Student: The target is ribosome-binding factor A from the Parcubacteria group: MTYQRYQRVSSLILAELNRILLKQLEFPAALVTMTSVEVQKDLDFAVVKVSVIPDSKEAEALKILRANRRQLQHLLLKKLNIKPMPEIRFEIDKGLAKAAEVEKVFIDIEKKEDAG

The starting binder is a nanobody: EVQLVESGGGVVQPGGSLRLSCAASGFTSRSSVMYWYRQAAGIERELIASITTRGTTYYVDSVKGRFTISRDNSENTMYLQMNSLRAEDTGLYYCAKFEFYPRSSSTSLYGILYWGQGTLVTVSS

Co-folded model of the target and the binder:
Amino acid sequence: MTYQRYQRVSSLILAELNRILLKQLEFPAALVTMTSVEVQKDLDFAVVKVSVIPDSKEAEALKILRANRRQLQHLLLKKLNIKPMPEIRFEIDKGLAKAAEVEKVFIDIEKKEDAG
Amino acid sequence: EVQLVESGGGVVQPGGSLRLSCAASGFTSRSSVMYWYRQAAGIERELIASITTRGTTYYVDSVKGRFTISRDNSENTMYLQMNSLRAEDTGLYYCAKFEFYPRSSSTSLYGILYWGQGTLVTVSS
Repeated sequence: MTYQRYQRVSSLILAELNRILLKQLEFPAALVTMTSVEVQKDLDFAVVKVSVIPDSKEAEALKILRANRRQLQHLLLKKLNIKPMPEIRFEIDKGLAKAAEVEKVFIDIEKKEDAG
Repeated sequence: EVQLVESGGGVVQPGGSLRLSCAASGFTSRSSVMYWYRQAAGIERELIASITTRGTTYYVDSVKGRFTISRDNSENTMYLQMNSLRAEDTGLYYCAKFEFYPRSSSTSLYGILYWGQGTLVTVSS
């Protein structure tokens, strides 16, 4: 598979996974963001990087994602029909966490203003 | 529909200056940090600068003192003033911004990081 096809597959998975997650899952007391998808060699796996705020909710968020992995995999395959379809796997993205932490502060400010 | 559009890239000699712009539209969050990333050939995108709605800035060490990020909240536009440009600054420059989606349980949030298409900066003699 060419480098350009890896990039296209990664982008398609990320975009569709965002749409699915918006409809299918909730992550109590957490801000969850899918930050990137990296397709591994020979399309065996697609590693989905996840940013979770606060850090104390990372394990719970991963547990939720992994418990639903097969359903998410099925919905992706049904929508994208990519052959072969990489098996998705979830990992924490520590690199983007700084940006997401700043945004969490602003979201909390917005909630306080709406309640007032 | 969420959209980010970068502009202002071009070819410049070492030591020169460029000013990049990023126009954001379709975002519904009142408050959002905006980011500049860059990507040199064969390298992953790297965050180089960010700015909060209140104007608080962050820069990576390699651009501190040379680049200045700013934003105009009334125009929903972010800028990057790049001075003292070096060959190593060559790359595709992207703006990025989160959109956040509250969930029905009120304690759950989902974020999507949106990207522009990028604007090319080439620093060569």

Where do they meet?

Tutor: Numbering runs sequentially along each chain, not by an antibody scheme. The binder's CDR3 pairs its backbone with the target strand at Ala30 and Val32, and reaches the helix carrying Asn18 and Leu22. CDR1 and CDR2 face another target helix, around Phe106. All structures and binding outcomes here are computed, with no experiment behind them.

Student: Is predicted binding gained or reduced with S31Y in CDR1?

Tutor: Gained. Serine touches target Phe106 and Glu110, whereas tyrosine lies against Ile107 and Glu110 and hydrogen-bonds to the glutamate. Its longer reach plausibly suits this partly nonpolar, partly charged helix. The pose also shifts, bringing a hydrogen bond from the backbone of binder Ser32 to target Glu103, so the benefit may not be purely local. S31Y is carried forward.

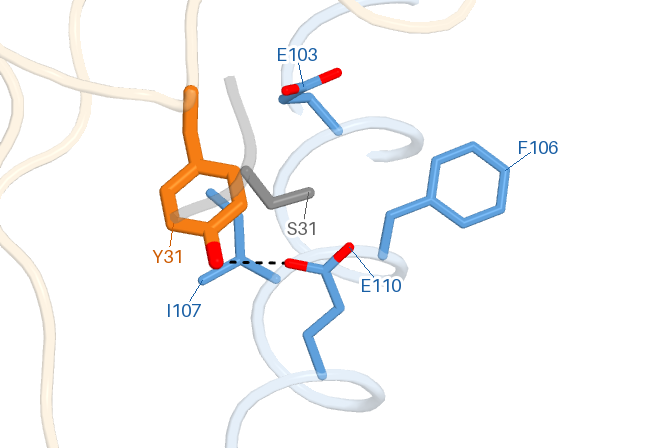
S31Y, with the old side chain gray, the new one orange, and target Glu103, Phe106, Ile107 and Glu110 blue. Throughout, dashed lines are the polar contacts of just the one model drawn; the text follows the consensus of the predictions, so the two can differ.

Student: Is predicted binding lower or higher after adding F98L in CDR3?

Tutor: Much higher. Phenylalanine contacts target Leu31, Thr33, Leu96 and Ala100; leucine keeps only Thr33 and Leu96. Meanwhile binder Tyr101 regains contact with target Leu22, and binder Arg103 hydrogen-bonds to the backbone of target Leu25. A smaller hydrophobic residue may let the loop settle better. F98L joins the best design so far, the baseline for each new trial.

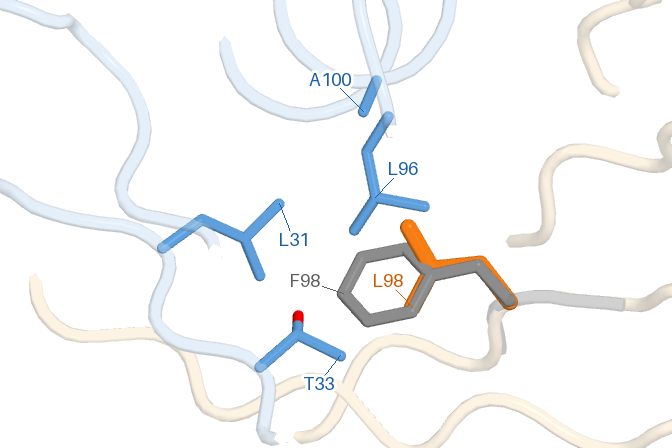
F98L beside target Leu31, Thr33, Leu96 and Ala100.

Student: Is the I112Y variant worth synthesizing if I want tighter binding?

Tutor: No, it is predicted to bind worse. Either CDR3 side chain rests on target Asn18, but with tyrosine, binder Tyr110 stops packing there, and binder Ser104 and Ser105 lose backbone hydrogen bonds to target Glu26. The bulkier ring may disturb the loop. Ile112 stays.

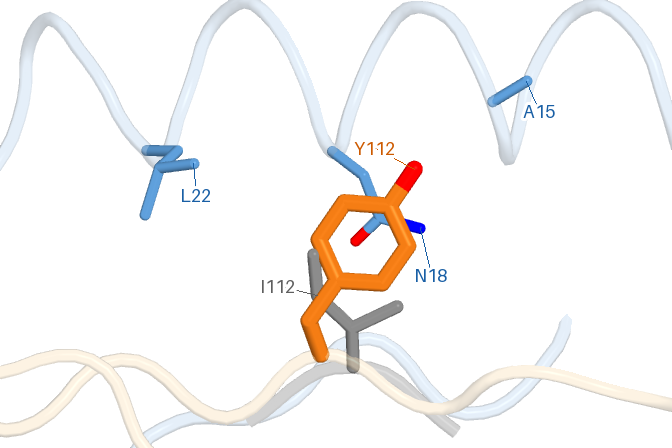
I112Y beside target Ala15, Asn18 and Leu22.

Student: Is T52R in CDR2 expected to increase affinity?

Tutor: No, a decrease is expected. Threonine sits against target Ala99 and Val102, while arginine meets Val105 in a shifted pose. Binder Arg30 loses its salt bridge to target Glu110, and binder Tyr31 loses its Ile107 contact and Glu110 hydrogen bond. A long, charged side chain probably fits this small nonpolar patch poorly. Thr52 stays.

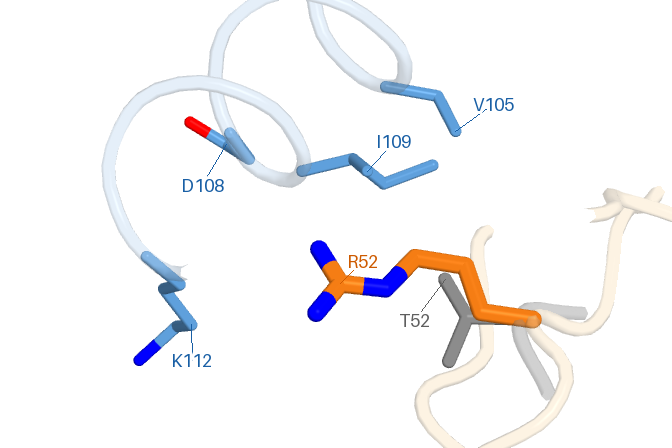
T52R, with the old binder laid onto the new pose, near target Val105, Asp108, Ile109 and Lys112.

Student: Suppose I say that R54G in CDR2 would impair recognition. True?

Tutor: True, predicted recognition is impaired. Arginine leans on target Phe106, while glycine makes no lasting contact. The pose moves, and the same CDR1 interactions with target Ile107 and Glu110 disappear. Removing the side chain, or making the backbone more flexible, may unsettle this edge of the interface. Arg54 stays.

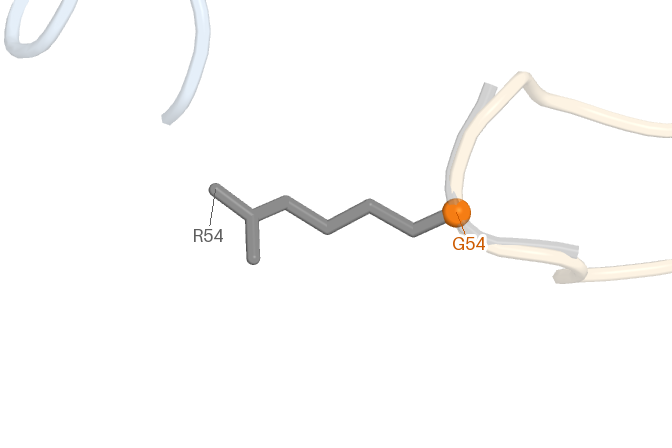
R54G, with the old binder laid onto the new pose and no target residue close enough to draw.

Student: Is predicted binding gained or reduced with F100I in CDR3?

Tutor: Gained. Isoleucine keeps phenylalanine's contacts with target Leu31, Glu103 and Ile107, and gives up Ala100. The contacts alone don't explain the gain, though a compact, branched side chain may fit better between strand and helix. F100I is carried forward with S31Y and F98L.

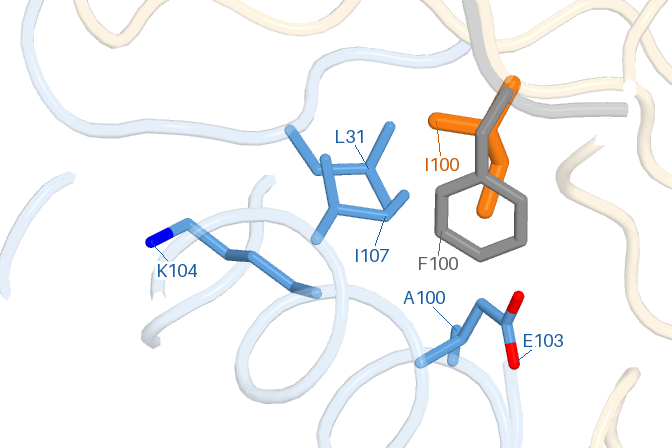
F100I among target Leu31, Ala100, Glu103, Lys104 and Ile107.

Student: Is modelled binding lower or higher after Y110L in CDR3?

Tutor: Neither; it is essentially the same. Tyrosine hydrogen-bonds to target Asn18 and also touches Leu21, Leu22, Val32 and Met34. Leucine retains just Leu21 and Leu22, while binder Ile112 picks up contact with Leu22. Covering those target leucines may be enough. The best design so far keeps Tyr110.

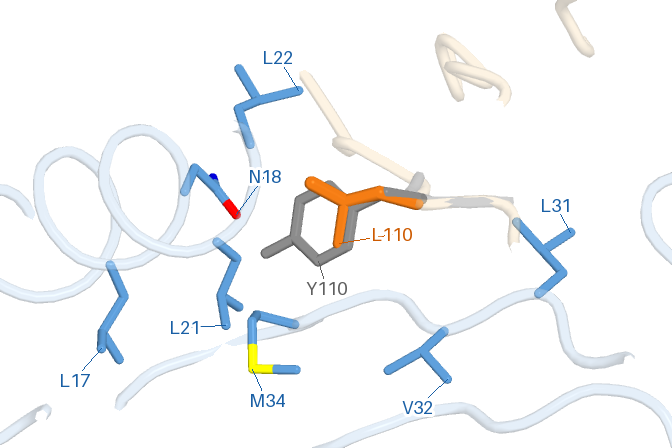
Y110L near target Asn18, Leu21, Leu22, Val32 and Met34.

Student: Is L109M, also in CDR3, worth making for tighter binding?

Tutor: Probably not; predicted binding looks unchanged. Methionine preserves the backbone hydrogen bonds to target Ala30 and Val32 and the packing against Leu31, but drops leucine's contacts with Lys104 and Ile107. Those helix contacts therefore seem dispensable. Leu109 stays.

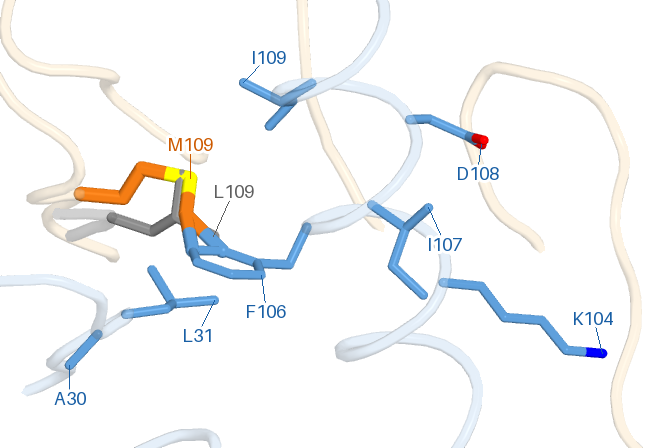
L109M near target Ala30, Leu31, Lys104 and Ile107.

Student: Should I expect Y101M in CDR3 to increase affinity?

Tutor: No change is expected. Both side chains lie against target Leu22, which suggests that nonpolar contact there needs no aromatic ring. Some contacts elsewhere lapse, including binder Pro102 with target Lys111, at no apparent cost. Tyr101 is retained.

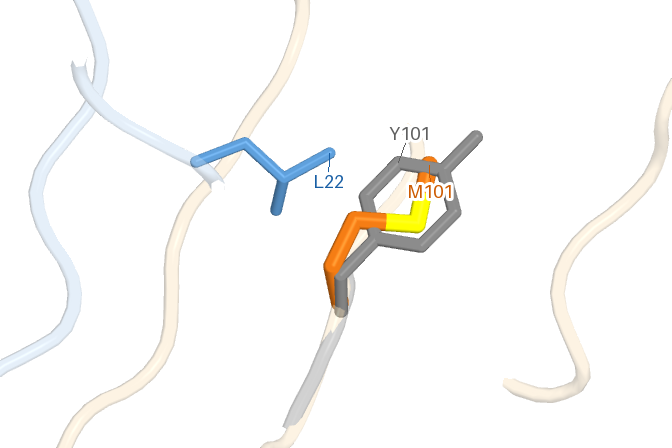
Y101M beside target Leu22.

Student: L109E would impair recognition. True?

Tutor: Not true; predicted recognition stays steady. Glutamate keeps leucine's backbone pairing and its contacts with target Leu31 and Ile107. It adds salt bridges to target Lys104 and Lys111 but lies near the negative Asp108. That repulsion, plus the cost of shedding water, may cancel the attraction. Leu109 remains.

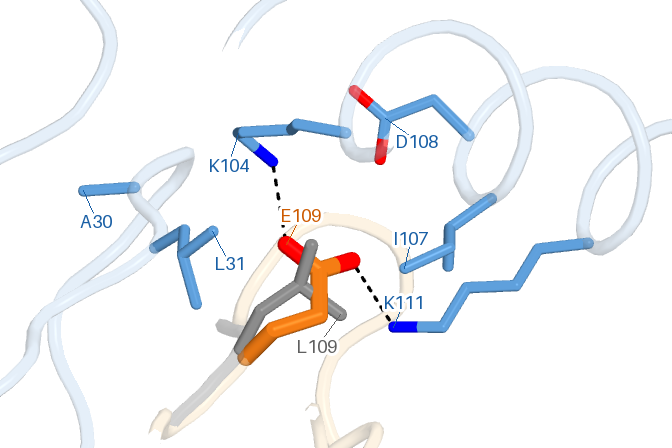
L109E near target Leu31, Lys104, Ile107, Asp108 and Lys111.

Student: Is binding gained or reduced with L109T?

Tutor: Neither, by prediction. Threonine loses target Ile107, still touches Leu31 and Lys104, and adds a hydrogen bond to that lysine. The backbone bonds to target Ala30 and Val32 persist, which probably explains why such different side chains are tolerated. The substitution is not adopted.

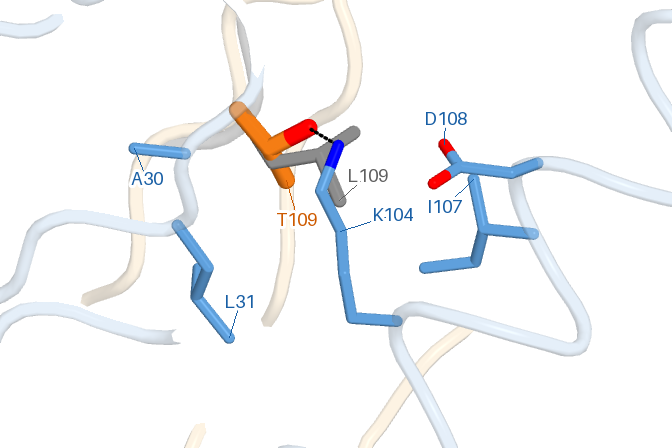
L109T near target Ala30, Leu31, Lys104, Ile107 and Asp108.

Student: Is computed binding lower or higher after G111A in CDR3?

Tutor: Much lower. Glycine forms a backbone-to-backbone hydrogen bond with target Val32. Alanine loses it and touches Leu31 instead. The added methyl group probably holds the loop off the strand, where glycine allows a close approach. Gly111 stays.

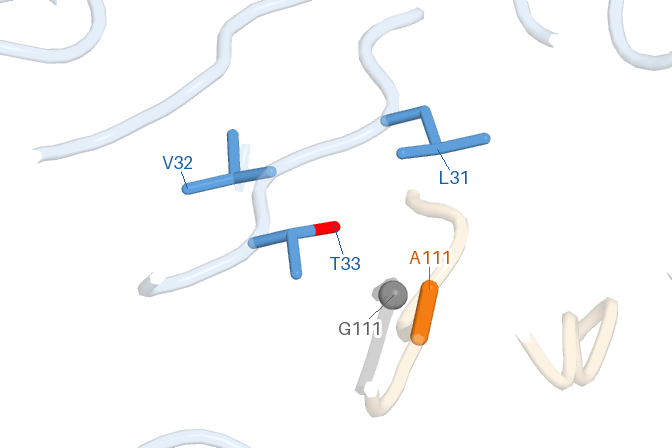
G111A beside target Leu31, Val32 and Thr33.

Student: For tighter binding, is S108Q in CDR3 worth synthesizing?

Tutor: No, it is predicted to bind far worse. Both residues touch target Glu26 and Phe27 and hydrogen-bond to the Phe27 backbone, so local contacts don't explain the drop. Elsewhere, binder Tyr101 leaves target Leu22 and binder Arg103 leaves target Lys23. The longer side chain might strain the loop, but that is uncertain. Ser108 stays.

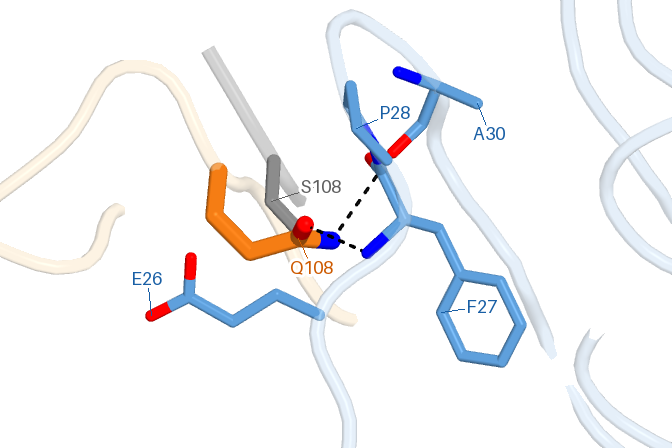
S108Q beside target Glu26, Phe27, Pro28 and Ala30.

Student: Is S106H in CDR3 expected to raise affinity?

Tutor: No, it is expected to stay about level. Serine hydrogen-bonds to target Glu26 and, through its backbone, to Lys111; histidine only grazes Lys111. Water may readily replace such polar bonds, making them cheap to lose. Ser106 is kept.

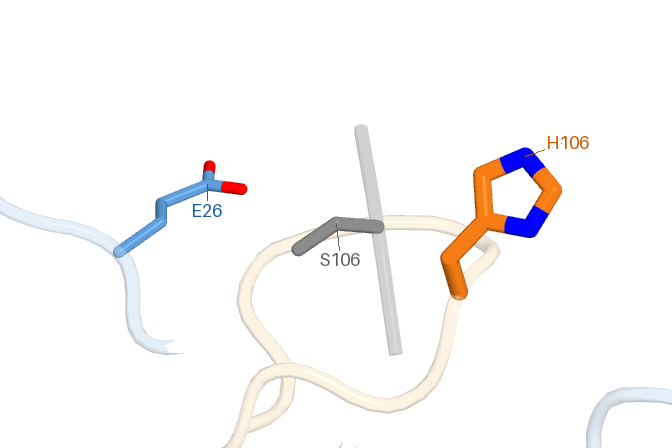
S106H beside target Glu26.

Student: R54K would impair recognition. Is that true?

Tutor: Not true; modelled recognition holds steady. Lysine gives up arginine's contact with target Phe106 and sits near the like-charged Lys112. Losing that contact is therefore unlikely to explain glycine's result alone; a long or positive side chain, or a less flexible backbone, may matter more. Arg54 remains.

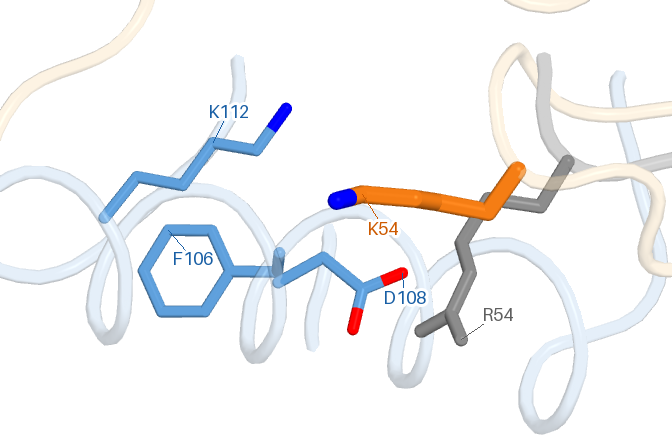
R54K near target Phe106, Asp108 and Lys112.

Student: Which design ranks best overall?

Tutor: The one combining S31Y, F98L and F100I, with a confidently modelled interface and far better predicted binding than the start: EVQLVESGGGVVQPGGSLRLSCAASGFTSRYSVMYWYRQAAGIERELIASITTRGTTYYVDSVKGRFTISRDNSENTMYLQMNSLRAEDTGLYYCAKLEIYPRSSSTSLYGILYWGQGTLVTVSS

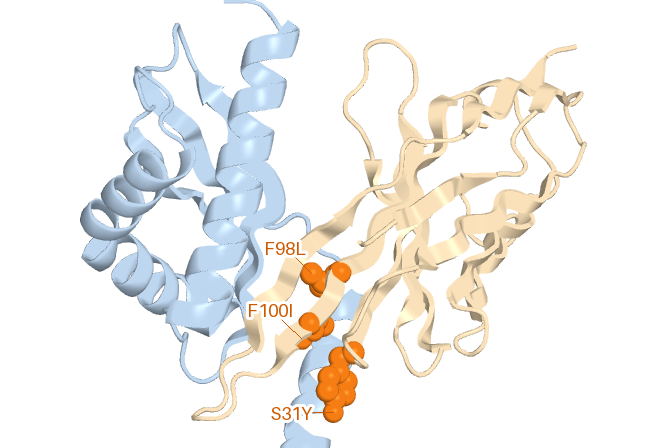
The whole final complex, with the target pale blue, the binder pale orange, and side chains that differ from the start as orange spheres.

Student: So what does this target want from a binder?

Tutor: The predictions favor a CDR3 lying close along the target strand, with backbone pairing from binder positions 109 and 111. Position 109 accepts varied side chains, while the small Gly111 and Ser108 are best left alone. At binder positions 98 and 100, leucine and isoleucine are preferred over phenylalanine. Positions 101 and 110 can cover target Leu22 with either tyrosine or a nonaromatic hydrophobic residue.

Along the target's Glu110 helix, the predictions favor binder Tyr31 for packing and hydrogen bonding, a compact Thr52, and arginine or lysine at 54. They argue against glycine at 54, and against the extra bulk of arginine at 52, glutamine at 108, alanine at 111 or tyrosine at 112.